Engineer: Which surface of the mite allergen Der p 2 does this antibody Fv cover?

The target is: DQVDVKDCANHEIKKVLVPGCHGSEPCIIHRGKPFQLEAVFEANQNTKTAKIEIKASIDGLEVDVPGIDPNACHYMKCPLVKGQQYDIKYTWNVPKIAPKSENVVVTVKVMGDDGVLACAIATHAKIRD

The starting binder is: VH: QVQLQESGPGLVKPSETLSLTCTVSGFSVRSIYWHWVRQAPGKGLEWLGVITSSGDTEYNTPFTSRLTISVDTSKNQFSLKLSSVTAADTAVYYCARWRSDSILHWGQGTLVTVSS VL: EIVLTQSPDFQSVTPKEKVTITCRASQSVGNNLHWYQQKPDQSPKLLIKHASSLESGIPSRFSGSGSGTDFTLTINSLEAEDAATYYCQQSQMTSLTFGQGTKLEIK

A model of the two together, with the target as the first chain:
Amino acid sequence: DQVDVKDCANHEIKKVLVPGCHGSEPCIIHRGKPFQLEAVFEANQNTKTAKIEIKASIDGLEVDVPGIDPNACHYMKCPLVKGQQYDIKYTWNVPKIAPKSENVVVTVKVMGDDGVLACAIATHAKIRD
Amino acid sequence: QVQLQESGPGLVKPSETLSLTCTVSGFSVRSIYWHWVRQAPGKGLEWLGVITSSGDTEYNTPFTSRLTISVDTSKNQFSLKLSSVTAADTAVYYCARWRSDSILHWGQGTLVTVSS
Amino acid sequence: EIVLTQSPDFQSVTPKEKVTITCRASQSVGNNLHWYQQKPDQSPKLLIKHASSLESGIPSRFSGSGSGTDFTLTINSLEAEDAATYYCQQSQMTSLTFGQGTKLEIK
Repeated sequence: DQVDVKDCANHEIKKVLVPGCHGSEPCIIHRGKPFQLEAVFEANQNTKTAKIEIKASIDGLEVDVPGIDPNACHYMKCPLVKGQQYDIKYTWNVPKIAPKSENVVVTVKVMGDDGVLACAIATHAKIRD
Repeated sequence: QVQLQESGPGLVKPSETLSLTCTVSGFSVRSIYWHWVRQAPGKGLEWLGVITSSGDTEYNTPFTSRLTISVDTSKNQFSLKLSSVTAADTAVYYCARWRSDSILHWGQGTLVTVSS
Repeated sequence: EIVLTQSPDFQSVTPKEKVTITCRASQSVGNNLHWYQQKPDQSPKLLIKHASSLESGIPSRFSGSGSGTDFTLTINSLEAEDAATYYCQQSQMTSLTFGQGTKLEIK
């Protein structure tokens, strides 16, 4: 369902949906299972490309988030038109050996031809079994 | 810059244990997925296994009975032990970091020869 | 386990010709499929990342295409220095796998 994220751009993101998660409650990422999310955002530029950049930290240390396809155009129709809304759905296959943690910060940025398309910081995620 | 350096004996006798260490500089080994990959002379690339900073491992199926990968976060090192080696285990061994964009950052590789 | 199958295993090619190498995955890897070049006695060298993105410093005659299960590496106008073995590699799962390799030789 709809979850709370911090905006790190200019409020292009209209909502973020994660099945089984709500608001600012802990949102559990289950090791070895698919993790699904949907985001709705308004394009702030005309752009032919859209690149997903993910940074994550566990207990203040930067960690890699493997298995991510950075080309957002594989998950929505590009080129993007300024002012239009886009719905992107993504499934991440969570490694079964991913580090468990209660202190996870994930920053997701989407970059277009002319700069940042969207940016969100998730601070309620937990990595568990 | 991140650097990965394999080290260990270049010659191992059959039936003994092959032991290698990967020393990481520029980043903490706590920063995630550390792989071992090998290549026998004239053969293809073969993934051996992966370890996380918490010590969780996953091994390629043919190696599950012989392979141990471990991590020492205080030394920024991770290690490989392969027991009961034969000539078929002669290979160049690589350590590698699996980055956030899913790209491997490879070490330089070290040849290990299994011979009497 | 995701098995990657390359085709052909071997090809003898003439300079200036177009070369196509395929990689088929046993299940979808999305775009987490990468191509490496390896010359004798050298470490693998990354050419193409995420199916189609050219790695910095790699000549533009190399290109990649495909998604999901079917991928292609293309060398437009082959040069003698391109004689090497080529591998695809998937990073969709932590249990990484490599194709068996495609060896290119110059006629």

Analyst: Mostly loops: the stretch from V63 to P70, with H74 on a nearby helix, and a patch around P95, I97 and R31. Structures and binding changes here are all predicted rather than measured. Binder residues carry HC or LC for heavy or light chain, and unprefixed residues are the target's. Numbering is sequential along each chain. Each round builds on the best design so far, the parent.

Engineer: In what direction, if any, would binding move with HC I to L at position 32, D to F at 56 and S to D at 100, plus LC N to K at 31?

Analyst: Downward, by prediction, so the parent stays. HC L32 touches more of the target, but HC F56 loses the salt bridge to R31, and LC K31 the hydrogen bond to D69. HC D100 puts a negative charge beside D64, probably repelling a former hydrogen-bond partner.

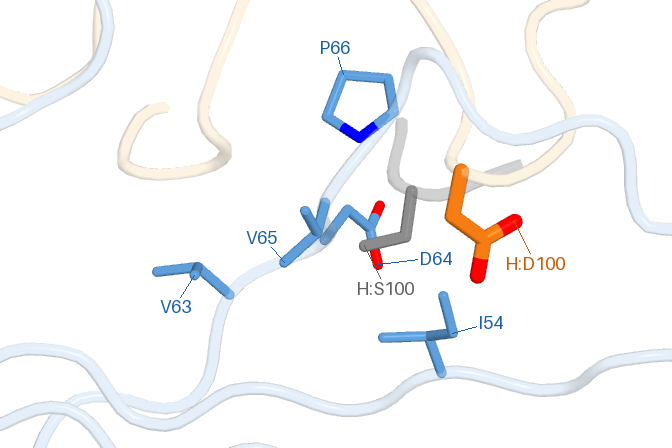
HC S to D at position 100, with the old side chain gray, the new orange, and target residues including D64 and V65 blue. Only one of the repeated predictions is pictured each time, with dashes for its possible hydrogen bonds; a bond that most other predictions lack is treated as absent in the text.

Engineer: Does HC S to Y at position 53 reduce affinity?

Analyst: No, predicted affinity seems steady, and the parent stays. The tyrosine reaches P99, where serine has no stable contact, but the pose shifts. HC Y33 leaves P66 and P95, and HC R97 loses its salt bridge to D64, perhaps cancelling the gain.

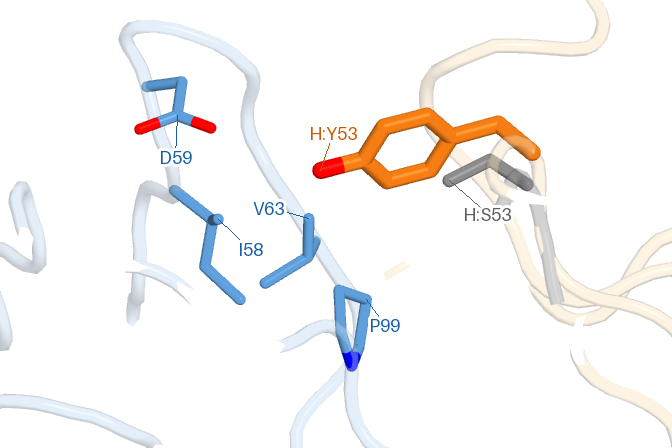
HC S to Y at position 53, with target V63 and P99.

Engineer: Is the version with HC T to I at position 52 and R to D at 99 a better binder than the parent?

Analyst: No, they're predicted to be on par, so neither replacement is kept. HC I52 adds P99 to its I97 contact, HC 99 stays peripheral, and HC S102 loses a hydrogen bond to the I68 backbone.

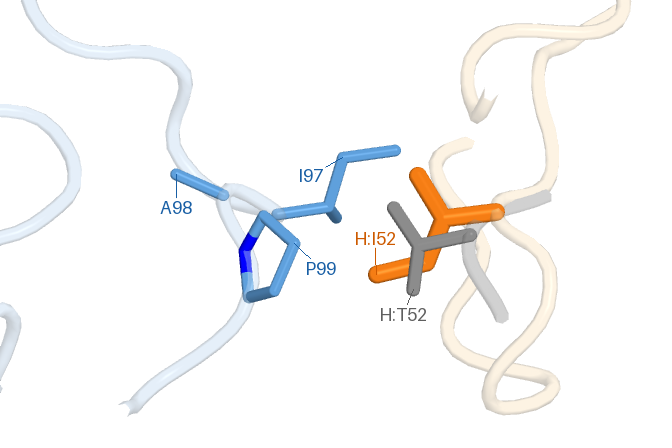
HC T to I at position 52, with target I97 and P99.

Engineer: Characterise the effect of HC R to D at position 99 with LC N to A at 31.

Analyst: Slightly unfavourable: modelled binding slips, and the parent stays. Alanine cannot make asparagine's hydrogen bond to D69, which may outweigh a new salt bridge from HC E58 to K96. HC D99 only grazes P66.

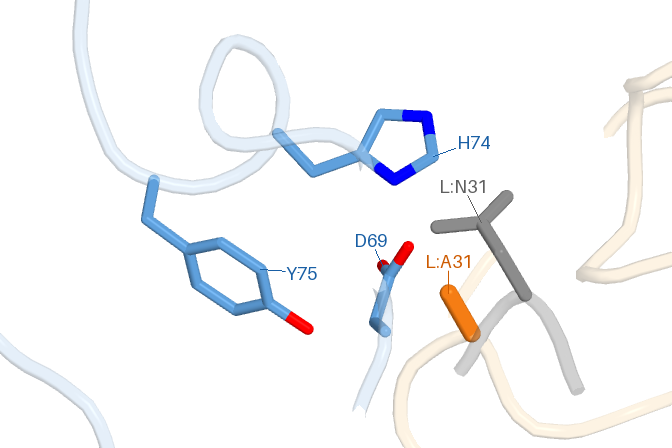
LC N to A at position 31, with target D69, H74 and Y75.

Engineer: Which way does affinity move with HC S to W at position 100 and LC N to Q at 31?

Analyst: Sharply downward in the prediction, so both are dropped. The parent's residues hydrogen-bond to D64, V65 and D69, but the variant cannot be placed reliably, leaving the cause unclear.

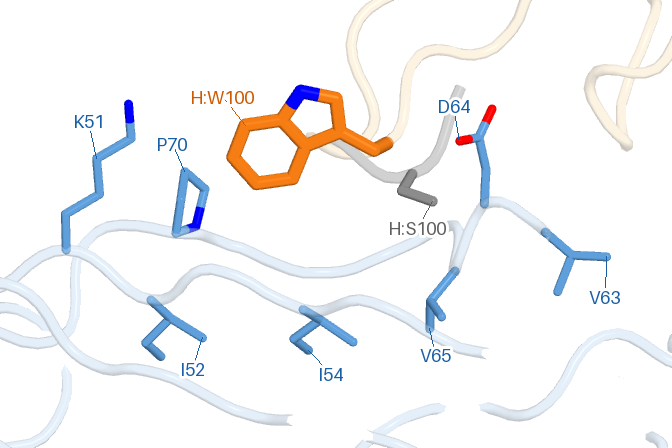
HC S to W at position 100, with target I54, D64 and V65.

Engineer: What is the net effect of HC W to F at position 98 and LC N to S at 31?

Analyst: A large predicted gain in binding, making this the parent. HC F98 rests on P66 as tryptophan does. LC S31 hydrogen-bonds to H74 as well as D69, and adds a backbone bond to D69. Smaller side chains may let the loops settle closer, though neither replacement can take the credit alone.

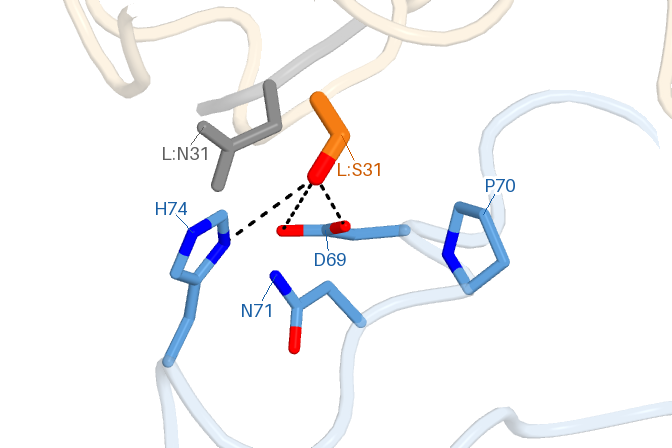
LC N to S at position 31, with target D69 and H74.

Engineer: Where, if anywhere, would HC I to P at position 32 and LC S to Y at 31 move binding?

Analyst: Slightly downward, as computed, so the parent stays. HC P32 keeps the contacts with V63 and P99. LC Y31 lies against D69 and H74 without serine's hydrogen bonds, a plausible cost.

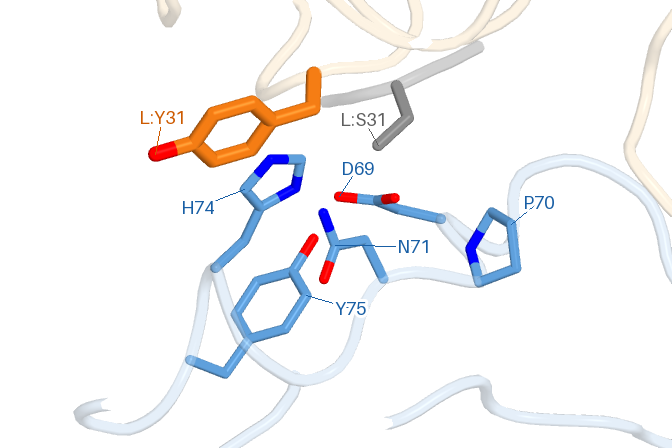
LC S to Y at position 31, with target D69, H74 and Y75.

Engineer: Does affinity fall with HC T to Y at position 52, D to M at 56 and E to W at 58, plus LC S to N at 31?

Analyst: Yes, predicted affinity falls steeply, and nothing is kept. All three HC positions touch I97 in the parent, so larger residues may crowd it, and methionine cannot form the salt bridge to R31. Without a dependable pose, that remains conjecture.

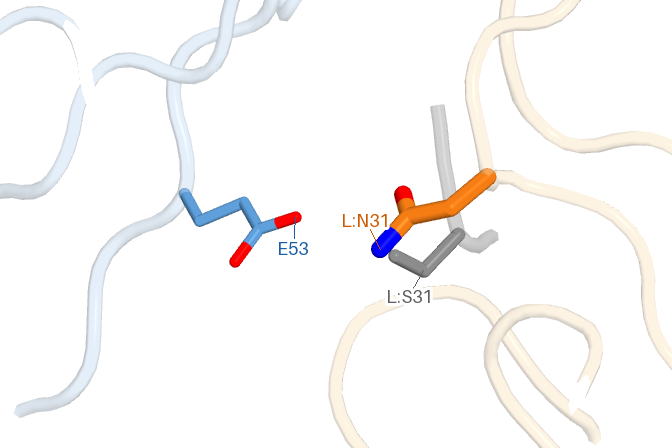
LC S to N at position 31, with target E53 and the old binder overlaid on the new pose.

Engineer: Does a version with HC I to S at position 32, S to Y at 53 and F to L at 98, plus LC S to A at 31, bind better than the parent?

Analyst: Yes, it's predicted to bind better and becomes the parent. HC S32 trades contact with V63 and P99 for a hydrogen bond to D64, while neighbouring HC S31 gains bonds to the E62 and D64 backbones. HC Y53 now covers P99, and HC L98 keeps P66. Together these apparently outweigh the hydrogen bonds lost at LC 31.

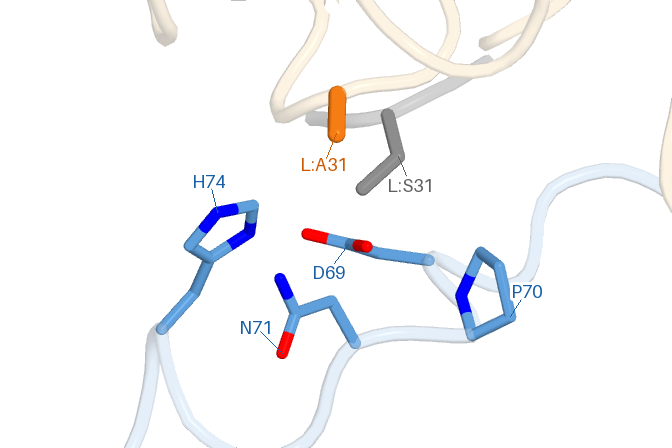
LC S to A at position 31, with target D69 and H74.

Engineer: How would you characterise LC A to Y at position 31?

Analyst: Slightly favourable: computed binding improves, and tyrosine is carried forward. Its ring lies against H74, which alanine hardly reaches, and probably supplies useful packing. Hydrogen bonds elsewhere are both gained and lost.

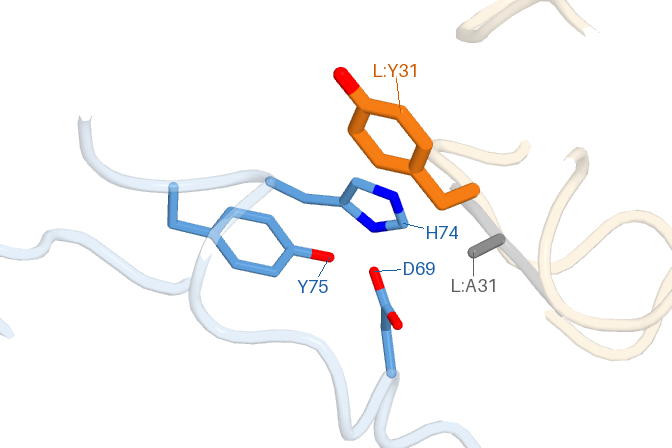
LC A to Y at position 31, with target D69, H74 and Y75.

Engineer: Which direction does affinity take with HC R to S at position 30, S to L at 32, T to R at 52 and D to V at 101?

Analyst: Far downward, by prediction, so the parent stays. No trustworthy pose emerges to explain it. Possible costs include losing HC R30's contact with L61, removing HC S32's bond to D64, and putting a charge beside nonpolar I97.

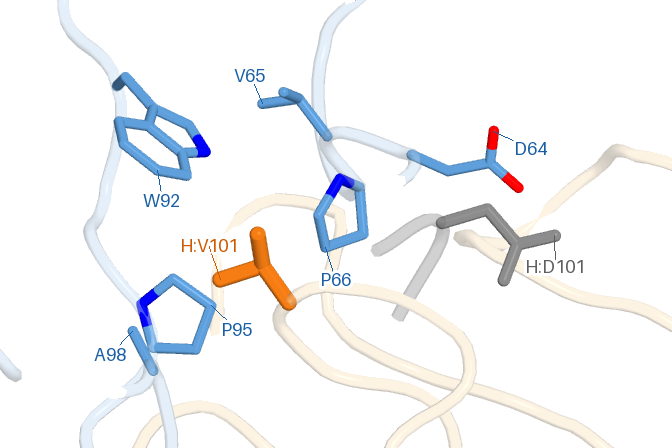
HC D to V at position 101, with target D64, P66 and W92 and the old binder overlaid on the new pose.

Engineer: What is the net effect of HC S to V at position 31 and V to F at 50?

Analyst: A large loss in modelled binding, so both are dropped. HC V31 keeps the backbone bond to D64 but loses serine's bond to E62. HC F50 still touches I97, yet HC Y33 loses P95 and I97, suggesting that the added ring displaces it.

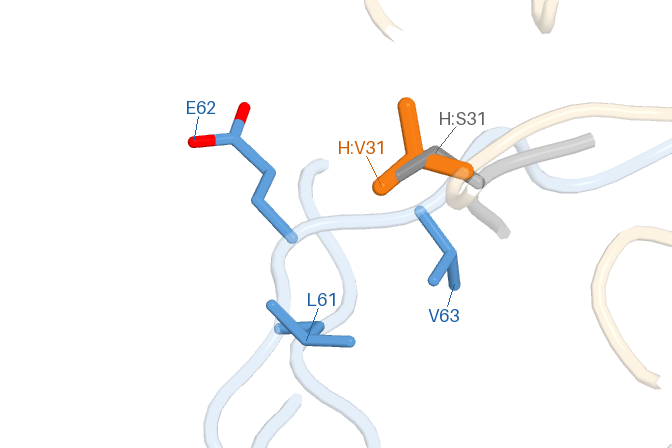
HC S to V at position 31, with target L61, E62 and V63.

Engineer: In what direction, if any, would binding move with HC R to T at position 30 and S to Y at 100, plus LC S to I at 52 and T to I at 94?

Analyst: Downward, as modelled, and the parent stays. HC T30 only brushes L61, which arginine lies against, and HC Y100 loses the bond to the V65 backbone. Contacts at both LC positions are unchanged. No single cause is isolated.

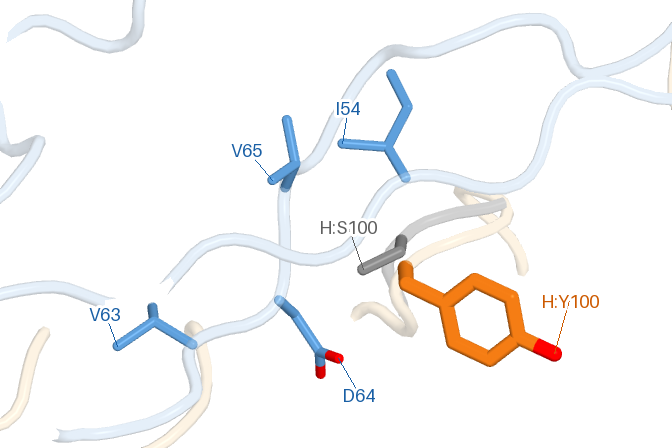
HC S to Y at position 100, with target V63, D64 and V65.

Engineer: Do HC T to I at position 52 and LC M to F at 93 reduce affinity?

Analyst: No, predicted affinity seems to rise slightly, making this the parent. HC I52 spans nonpolar I97 and P99, LC F93 keeps the contact with target N93, and LC Q92 gains a hydrogen bond to it. The same isoleucine brings no gain in its earlier pairing, so its share is uncertain.

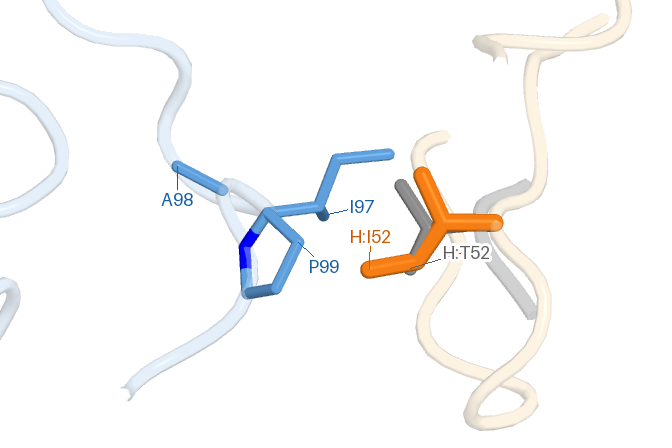
HC T to I at position 52, with target I97, A98 and P99.

Engineer: Is the version with LC F to Q at position 93 and S to I at 95 a better binder?

Analyst: No, they're on par in the prediction, so the parent stays. LC 95 makes no lasting contact either way. Both LC Q92 and LC Q93 let go of target N93, suggesting that it contributes little.

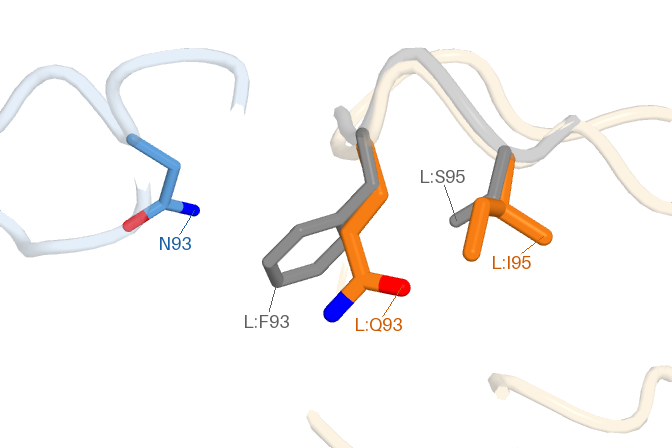
LC F to Q at position 93 and S to I at 95, with target N93.

Engineer: Characterise the effect of HC S to Y at position 100 alone.

Analyst: Neutral: expected binding is about the same, and serine stays. Tyrosine gives up the hydrogen bonds to D64 and V65 but leans on D64, which may compensate.

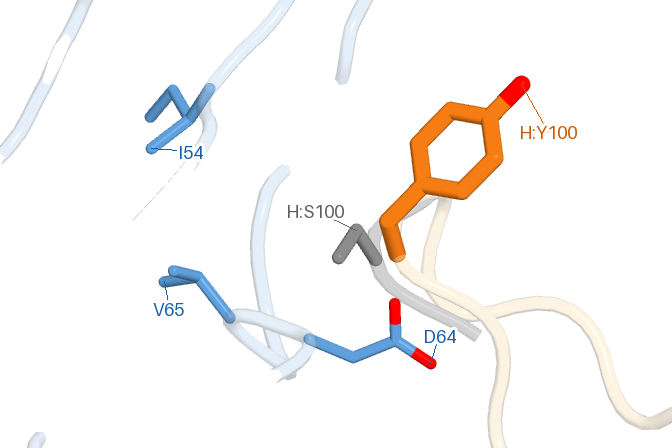
HC S to Y at position 100, with target I54, D64 and V65.

Engineer: Which design comes out best?

Analyst: This one, predicted to bind far better than the start: VH: QVQLQESGPGLVKPSETLSLTCTVSGFSVRSSYWHWVRQAPGKGLEWLGVIIYSGDTEYNTPFTSRLTISVDTSKNQFSLKLSSVTAADTAVYYCARLRSDSILHWGQGTLVTVSS VL: EIVLTQSPDFQSVTPKEKVTITCRASQSVGYNLHWYQQKPDQSPKLLIKHASSLESGIPSRFSGSGSGTDFTLTINSLEAEDAATYYCQQSQFTSLTFGQGTKLEIK

It carries HC S32, I52, Y53 and L98, with LC Y31 and F93.

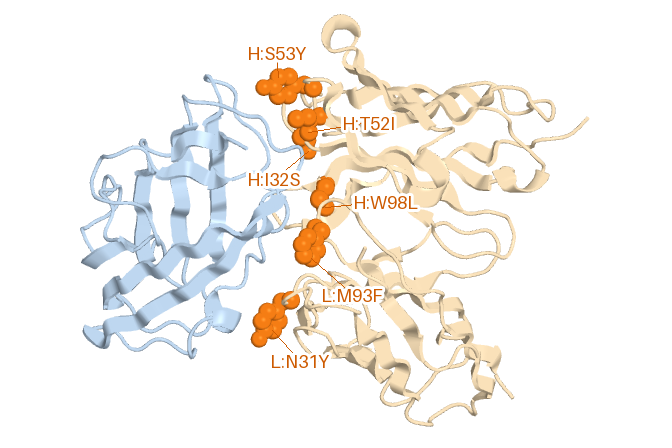
The final complex, with the target pale blue, the binder pale orange and side chains that differ from the start as orange spheres.

Engineer: What does this target want from a binder?

Analyst: The predictions favour polar partners along E62 to I68: serines at HC 31, 32 and 102 for hydrogen bonds, and HC R97 to pair with D64. HC 100 accepts serine or tyrosine. The nonpolar surface of P66, P95, I97 and P99 suits aromatic and aliphatic side chains, here HC Y33, V50, I52, Y53 and L98, with HC D56 pairing with target R31 alongside. Near H74, LC 31 does slightly better with tyrosine than alanine, and hydrogen-bonding serine also looks suitable.

They argue against a negative charge at HC 100 beside D64, several large residues crowding I97, and replacing the HC 31 and 32 serines with nonpolar side chains. Those warnings come from combined replacements, so each remains an inference.